How can a small protein grip a surface where greasy side chains, charged groups and backbone hydrogen-bonding groups lie side by side? It has to cover the nonpolar parts while finding partners for any polar groups it shuts away from water. That is the problem here for a 67-residue minibinder, whose target is a YggS family pyridoxal phosphate-dependent enzyme from Neisseria gonorrhoeae. All structures and changes in binding below are computed predictions, not measurements.

Target: GQRDCGENYIQEWYGKTEELADLTDIVWHVIGDVQSNKTKFVAERAHWVHTVCRLKTAVRLSRQRRSLMPPLQVCVEVNIAGEAAKHGVAPEEAVALAVEVAKLPNLVVRGLMCVAKANSSETELKTQFQTMQKLLADLNAAGVKADVLSMGMSDDMPAAIECGATHVRIGSAIFGKRG

Starting binder: MSRREARRYLAQLALLMLLNEESGDEGEPVQVAAPVDDPEAIQELAEEMDSMTREDAREVVREARRQ

The predicted pose of the binder on its target:
């Protein structure tokens, strides 16, 4: 599972892709941080990576993605609230990074991803997600044909959908109990 | 997302949670990124995941493997 960029996350994920290899219709999305020394595991098995926030990571993924495979679908992660301890590129730098990533072979920049600030009000959520909408529009104006906003999970999902999310994150950590 | 696609995501999540339990990683979150082309289907998937018991997960996986 995901621990704040824990050392084993990608390796555990990679092992699960091996255990589930007989389910060939799974589309594997990497939604957690990709440490630079783990990019080869991602390049071998992922269909999507939502968490690119440095050009160096994208360059490694590009080199490690075999040209005979379908291109890796990439979102640039934006630190939408400016929280220093959070992942993602600053909003004012997101388009420039995405333009550079789009030049790399074996990757396709599909758009942008964010995680909204915890405990945001309805108004704060909409401001964050509307900023993402503008960044996607700016990316297209800069010449990268991108159509994905990966944003919204749990309580903020309705606001994200209202603001144009194309992909939401759904998951759980524990099984429910019978009531 | 079609209802059939929603069932595939549910099966994937269910199986990942069961694998975490078998490996001693119970409680670690699993996630999928699901396209939003039918908001009602997305809401139903999220609600089903929120209430899914272990027994439910086993049934979802059995159903998916029969297909």
């Amino acid at each position: 599972g995901q621990r704040d960029c824990g050392e084993n996350y990608i390796q555990e994920w990679y092992g699960k892709t091996e255990e589930l290899a007989d389910l060939t219709d799974i589309v594997w999305h990497v939604i957690g941080d990709v440490q630079s020394n783990k990019t080869k595991f991602v390049a071998e098995r992922a269909h999507w990576v939502h968490t690119v926030c440095r050009l160096k990571t994208a360059v490694r993924l590009s080199r490690q993605r075999r040209s005979l495979m379908p291109p890796l679908q990439v979102c640039v992660e934006v630190n939408i609230a400016g929280e220093a301890a959070k992942h993602g590129v600053a909003p004012e730098e997101a388009v420039a990074l995405a333009v550079e990533v789009a030049k790399l072979p074996n990757l396709v920049v599909r758009g942008l991803m964010c995680v909204a600030k915890a405990n945001s009000s309805e108004t704060e959520l909409k401001t964050q997600f509307q900023t993402m909408q503008k960044l996607l529009a700016d990316l297209n104006a800069a010449g990268v044909k991108a159509d994905v906003l990966s944003m919204g999970m749990s309580d903020d999902m309705p606001a994200a959908i209202e603001c144009g999310a194309t992909h939401v994150r759904i998951g759980s950590a524990i099984f429910g109990k019978r009531g | 997302m079609s209802r059939r696609e929603a069932r595939r995501y549910l099966a994937q999540l269910a199986l990942l949670m069961l694998l975490n339990e078998e490996s001693g990683d119970e409680g670690e979150p699993v996630q999928v990124a699901a396209p939003v082309d039918d908001p009602e289907a997305i809401q139903e998937l999220a609600e089903e995941m929120d209430s899914m018991t272990r027994e439910d997960a086993r049934e979802v996986v059995r159903e998916a493997r029969r297909q």

The binder has three helices and a short strand, which pairs backbone to backbone with the target's strand around V168 and I170. Each design is made from, and compared with, the best one so far, called the working design.

## Design 1: a loop glutamate

Q: Rate E28G for predicted binding: helps, hurts, or neutral?

A: Hurts. The binder's E28 only grazes the target's S172 and A173, and glycine makes no steady contact. Binder Q31 gains packing on the target's I31 and I170, so the contacts do not explain the drop. Glycine may leave the loop too flexible.

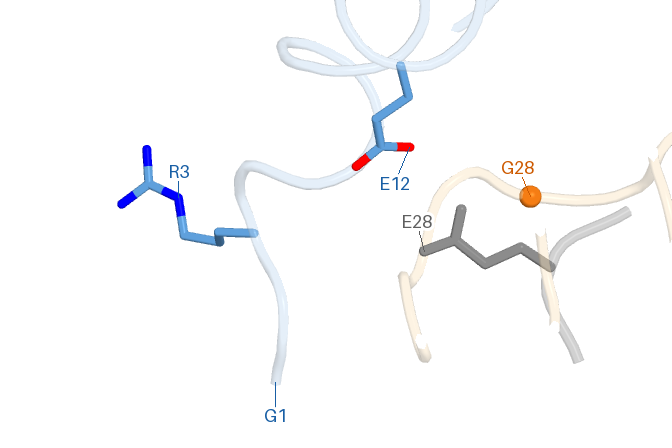
E28G near the target's G1, R3 and E12, with the old side chain in gray, the new in orange and target residues in blue. Each close-up shows one of several predicted models, with close polar atoms joined by dashes; the text follows the consensus of the predictions, so the two can differ.

## Design 2: nonpolar residues of the first helix

Q: Would L15D+M17L help or hurt the modelled interaction?

A: Hurt. Aspartate at 15 still lies against the target's L20, putting a charge on a greasy surface. Leucine at 17 keeps methionine's contacts with the target's S172 and F175 but misses I174, and binder L16 leaves the target's W28. Either change could be responsible.

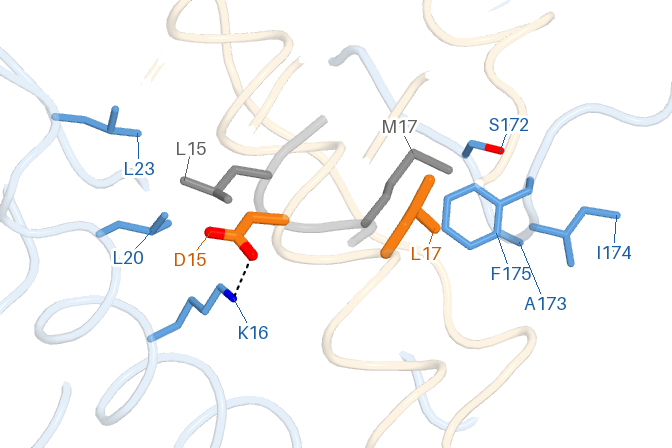
L15D+M17L with the target's K16, L20, L23 and S172 through F175.

## Design 3: the face of the second helix

Q: How does L45Y+M49I compare with the working design?

A: It probably underperforms. Isoleucine at 49 packs on the target's I170 and I174, where methionine only brushed I170 and S172. But tyrosine at 45 gives up leucine's packing on I170, and binder I42 loses the target's M157 and V168. The bulky ring may fit poorly, though the two effects cannot be separated.

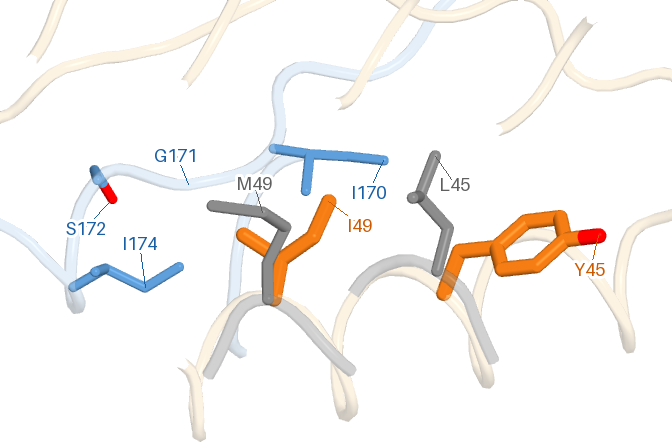
L45Y+M49I with the target's I170, G171, S172 and I174.

## Design 4: the strand and third helix

Q: With A33V+R54L, would you expect a stronger or weaker binder?

A: Neither; it is predicted to be comparable. Valine at 33 adds the target's H50 and H167 to alanine's contact with H29, while leucine at 54 packs on the target's F175 as arginine did. The pose shifts, forming a salt bridge from binder E22 to the target's K16 and breaking one from binder R8 to the target's D25. Gains and losses may cancel, and neither change is kept.

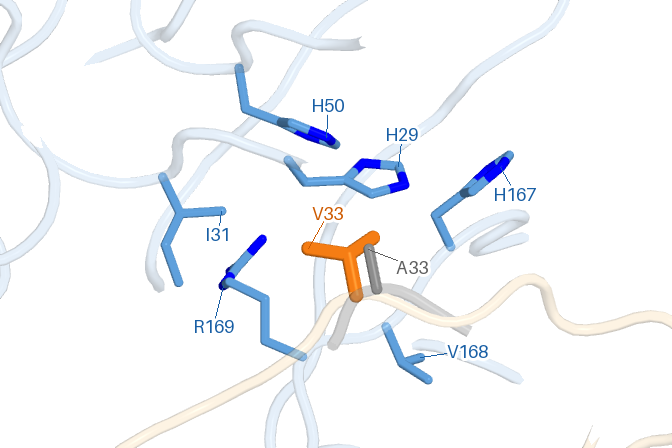
A33V with the target's H29, I31, H50 and H167 through R169.

## Design 5: a proline and an asparagine

Q: Would L16P+Q31N hurt how the binder is predicted to stick?

A: Yes, it is predicted to hurt. Proline at 16 keeps leucine's contact with the target's K16 but loses W28. Asparagine at 31 packs on the target's I31, one of several residues that glutamine skimmed. The pose moves, and hydrogen bonds to the target's K16 and G176 disappear. Proline lacks the backbone NH that holds a helix together, making it a plausible but unproven cause.

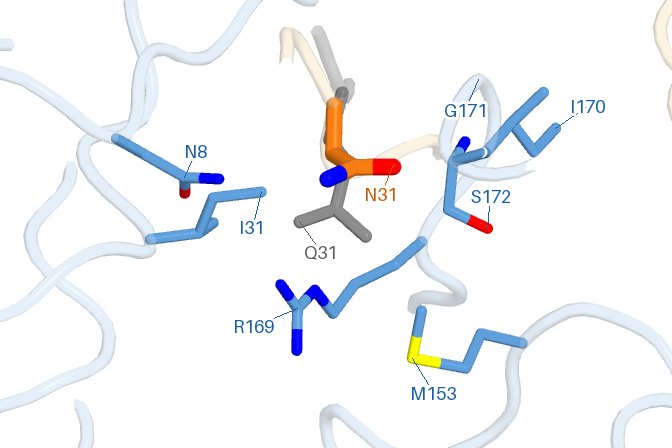
Q31N with the target's N8, I31, M153 and R169 through S172.

## Design 6: an aspartate in the second helix

Q: Does the D50Q variant still hold onto the target as well, by prediction?

A: Yes, and even better. Aspartate at 50 hardly meets the target's G176, whereas glutamine hydrogen-bonds to the backbone of the target's G171. Longer, uncharged and able to donate a hydrogen bond, it seems better suited to reaching that backbone. Packing on the target's I170 also rearranges: binder Q31, A34 and A46 join as L13 and I42 leave. D50Q enters the working design.

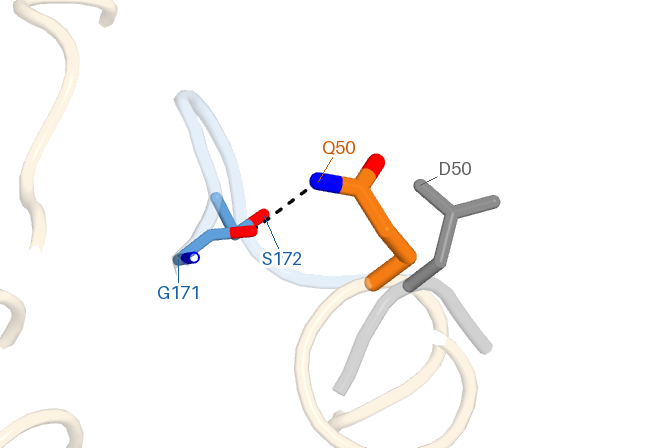
D50Q with the target's G171 and S172.

## Design 7: neighboring amides

Q: Does M49Q+Q50N help, hurt or leave predicted binding alone?

A: It hurts. Glutamine at 49 keeps methionine's contacts with the target's I170 and G171 and adds S172, but brings a polar group to a nonpolar patch. Asparagine at 50, one carbon shorter than glutamine, loses the bond to G171 and only grazes the target's G176, as aspartate did. That fits the idea that reach matters, although position 49 may share the cost.

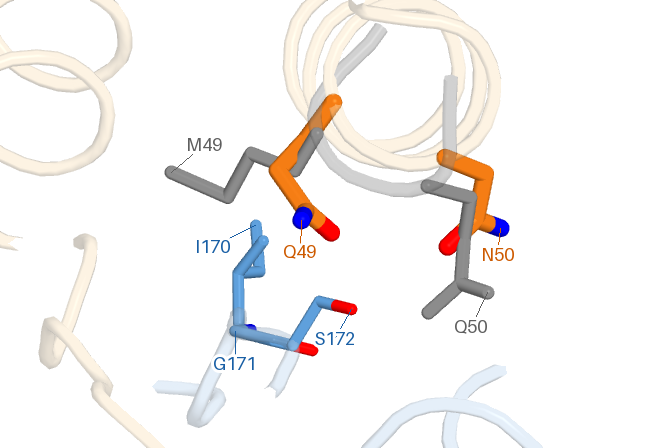
M49Q+Q50N with the target's I170, G171 and S172.

## Design 8: two glutamates

Q: Should we expect E21S+E22D to help or hurt the interaction?

A: Hurt. Binder E21 packs on the target's F175, which serine scarcely reaches. Binder E22 forms a salt bridge with the target's K16, while aspartate finds no steady partner despite having the same charge. Both side chains get shorter, and lost length at either could explain the result.

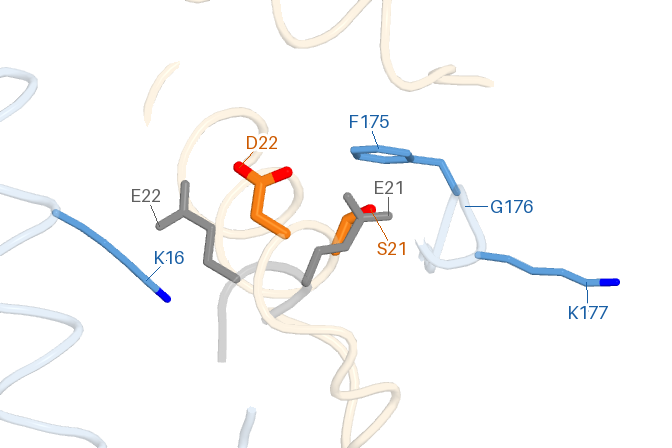
E21S+E22D with the target's K16, F175, G176 and K177.

## Design 9: basic side chains

Q: How should L13R+R65K fare against the working design?

A: It probably falls short. Leucine at 13 packs on the target's G171, but arginine merely brushes A173. At 65, lysine keeps only a faint touch on the target's L20, where arginine also skimmed E19, D22 and L23. Binder M17 and L18 lose packing along the target's S172, I174 and F175, suggesting that a large charged residue at 13 may unsettle the first helix.

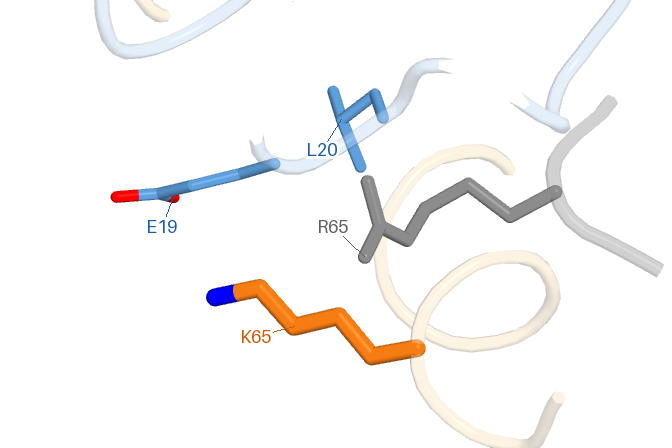
R65K with the target's E19 and L20, the old binder laid onto the new pose.

## Design 10: position 33 by itself

Q: If A33V alone were made, would you predict a stronger or weaker binder?

A: Weaker. Valine again extends alanine's contact with the target's H29 to H50 and H167. Elsewhere some packing is gained, but binder Q12, M17 and Q31 lose the target's W28, S172 and I170 respectively. The extra bulk may nudge the binder out of place. Design 4 included R54L and lacked D50Q, so its even result need not carry over.

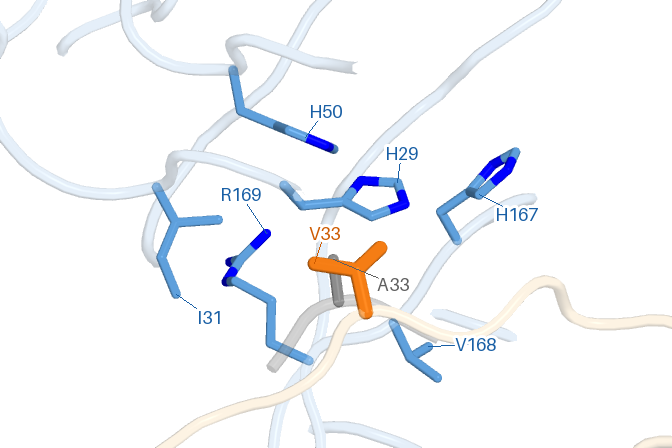
A33V with the target's H29, I31, H50 and H167 through R169.

## Design 11: the end of the strand

Q: Would A34S+V36G weaken the modelled grip?

A: Yes, it is predicted to hurt badly, and no reliable bound arrangement emerges. In the working design, binder A34 bonds to the backbone of the target's V168 and packs on I170. Binder V36 bonds to the backbone of the target's T166 and packs there and on I161, H167 and V168. Serine adds polarity, while glycine removes a side chain and loosens the backbone; together they may undo the strand pairing.

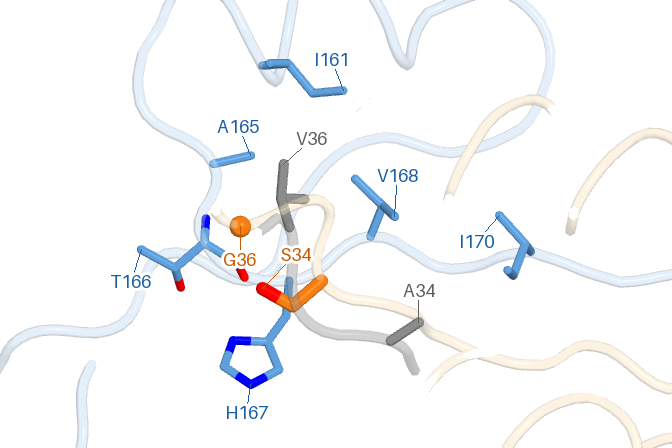
A34S+V36G, laid onto the earlier design's pose, with the target's I161, A165 through V168, and I170.

## Design 12: two loop positions

Q: Is the D25R+V36T variant expected to hold on as well as before?

A: Yes, and better still. Aspartate at 25 has no steady contact, whereas arginine forms a salt bridge with the target's E12, which binder S23 now hydrogen-bonds to as well. Threonine at 36, shaped like valine, keeps its packing and backbone bond and adds hydrogen bonds to the backbone of the target's A165 and T166. Both changes make chemical sense, but neither is tested alone. Both join the working design.

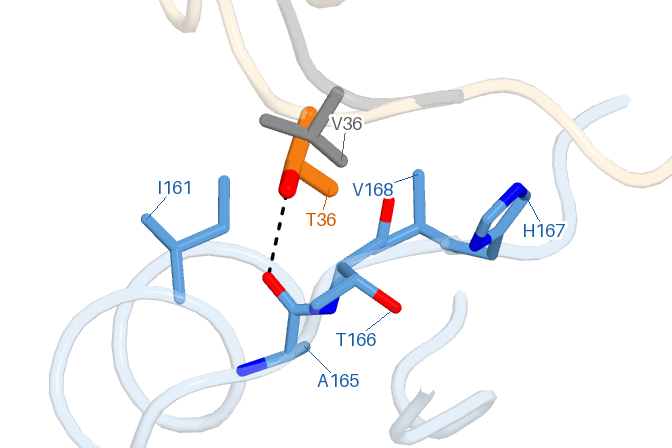
V36T with the target's I161 and A165 through V168.

## Design 13: just before the strand

Q: Rate the predicted effect of V30P: helpful, harmful, or neutral?

A: Neutral. Like valine, proline at 30 bonds backbone to backbone with the target's S172, presumably through its carbonyl oxygen. Some packing is gained elsewhere, while hydrogen bonds to the target's E12 and Q2 are lost. The working design keeps valine.

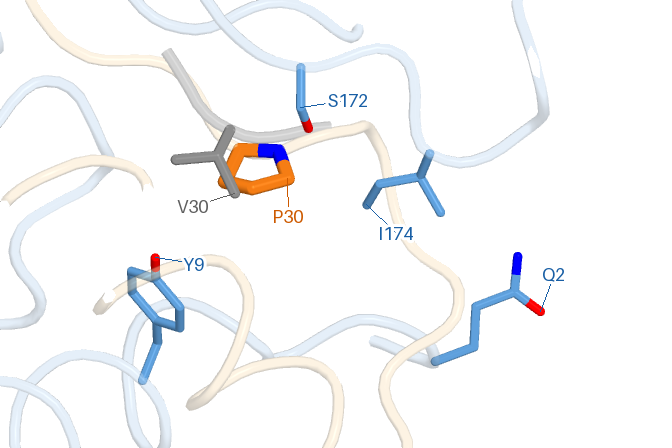
V30P with the target's Q2, Y9, S172 and I174.

## Design 14: trading leucine and alanine

Q: Would A11L+L15A help or hurt the computed interaction?

A: Help. Alanine at 11 barely reaches the target's I26, while leucine packs on both L23 and I26. At 15, alanine gives up leucine's contact with the target's L20 but keeps W28, and stays nonpolar, unlike the aspartate of design 2. Binder R65 gains a hydrogen bond to the backbone of the target's E19, although binder Q50 loses its bond to G171. Moving bulk one helical turn seems to improve the fit, and the pair is carried forward.

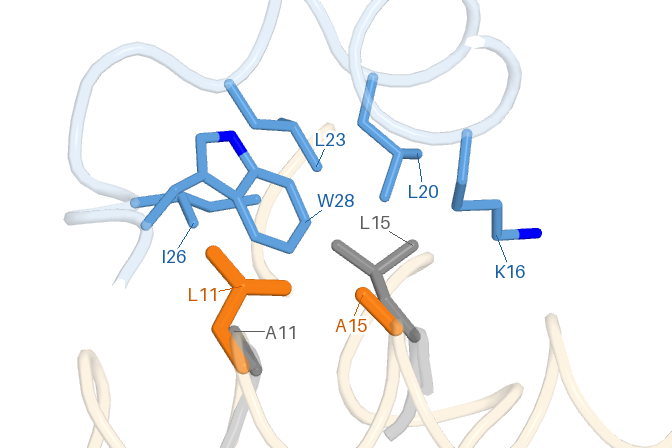
A11L+L15A with the target's K16, L20, L23, I26 and W28.

## Design 15: a serine and a glutamine

Q: How does S23R+Q31L measure up to the working design?

A: It probably underperforms by a wide margin, with no dependable pose to inspect. Beforehand, binder S23 hydrogen-bonds to the target's E12, and binder Q31 packs on the target's R169 and I170. Arginine might seem a natural partner for E12, but it is much larger than serine, and binder R25 is already there. Leucine removes a polar tip beside R169. Either could be the trouble.

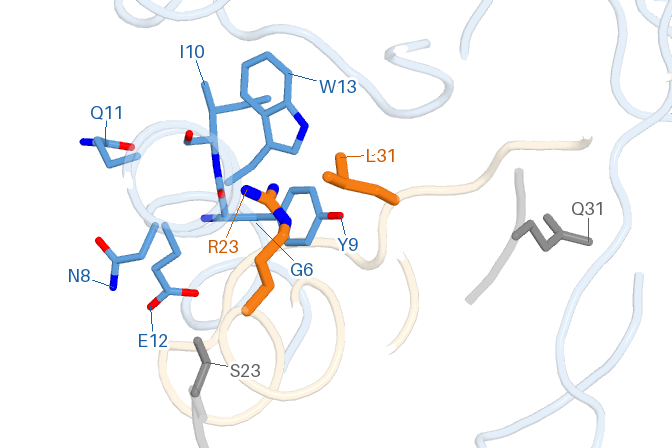
S23R+Q31L, laid onto the earlier design's pose, with the target's G6 and N8 through W13.

## Design 16: two larger side chains

Q: With V30L+A46R, would you call the predicted binder stronger or weaker?

A: Much weaker. Leucine at 30 packs on the target's F175 but loses the backbone bond to S172 that valine and proline both make. Arginine at 46 adds the target's M157 to alanine's contact with I170, placing a long charged side chain on greasy ones. Binder Q31 and A34 lose I170, so a disturbed strand is a reasonable guess.

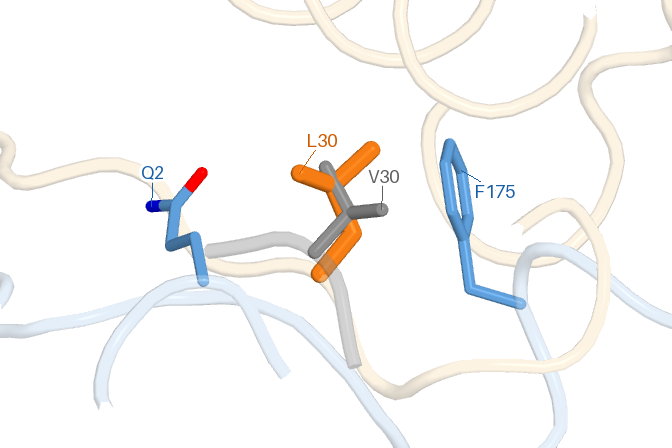
V30L with the target's Q2 and F175.

## What this target wants

The best design overall is design 14, carrying A11L+L15A+D25R+V36T+D50Q. It is predicted to bind far better than the start, with a confidently modelled interface.

Final binder: MSRREARRYLLQLAALMLLNEESGREGEPVQVAAPTDDPEAIQELAEEMQSMTREDAREVVREARRQ

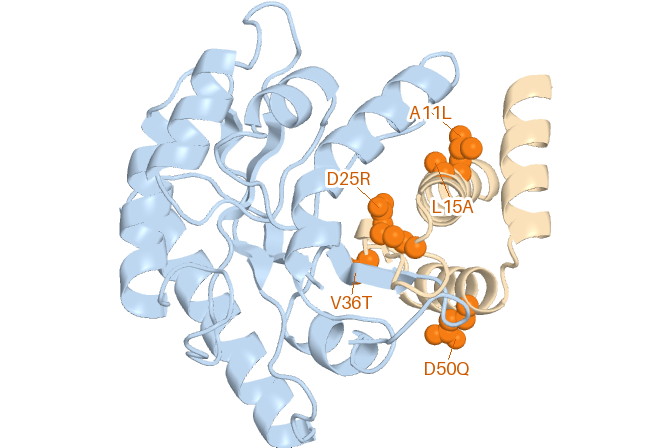
The whole final complex, with the target in pale blue, the binder in pale orange and side chains that differ from the start as orange spheres.

The predictions favor an intact backbone pairing, with binder positions 30, 32, 34 and 36 bonded to the target's S172, I170, V168 and T166. Along it they favor valine or proline at 30, glutamine at 31, alanine at 33 and 34, and threonine at 36 for both packing and hydrogen bonding.

Nonpolar binder residues I42, L45, A46 and M49 cover the target's I170, while binder L11 and A15 meet the target's L23, I26 and W28. Among the polar contacts, binder S23 and R25 engage the target's E12, binder E22 reaches the target's K16, and binder R65 pairs with the target's D22. Glutamine is favored over aspartate at 50, even though its hydrogen bond does not last.

The predictions argue against charges on greasy patches, shortened side chains that lose their partners, proline within the first helix, glycine at 28 or 36, and extra bulk along the strand. Most of these lessons come from paired changes, so they say more about the combinations than about any single residue.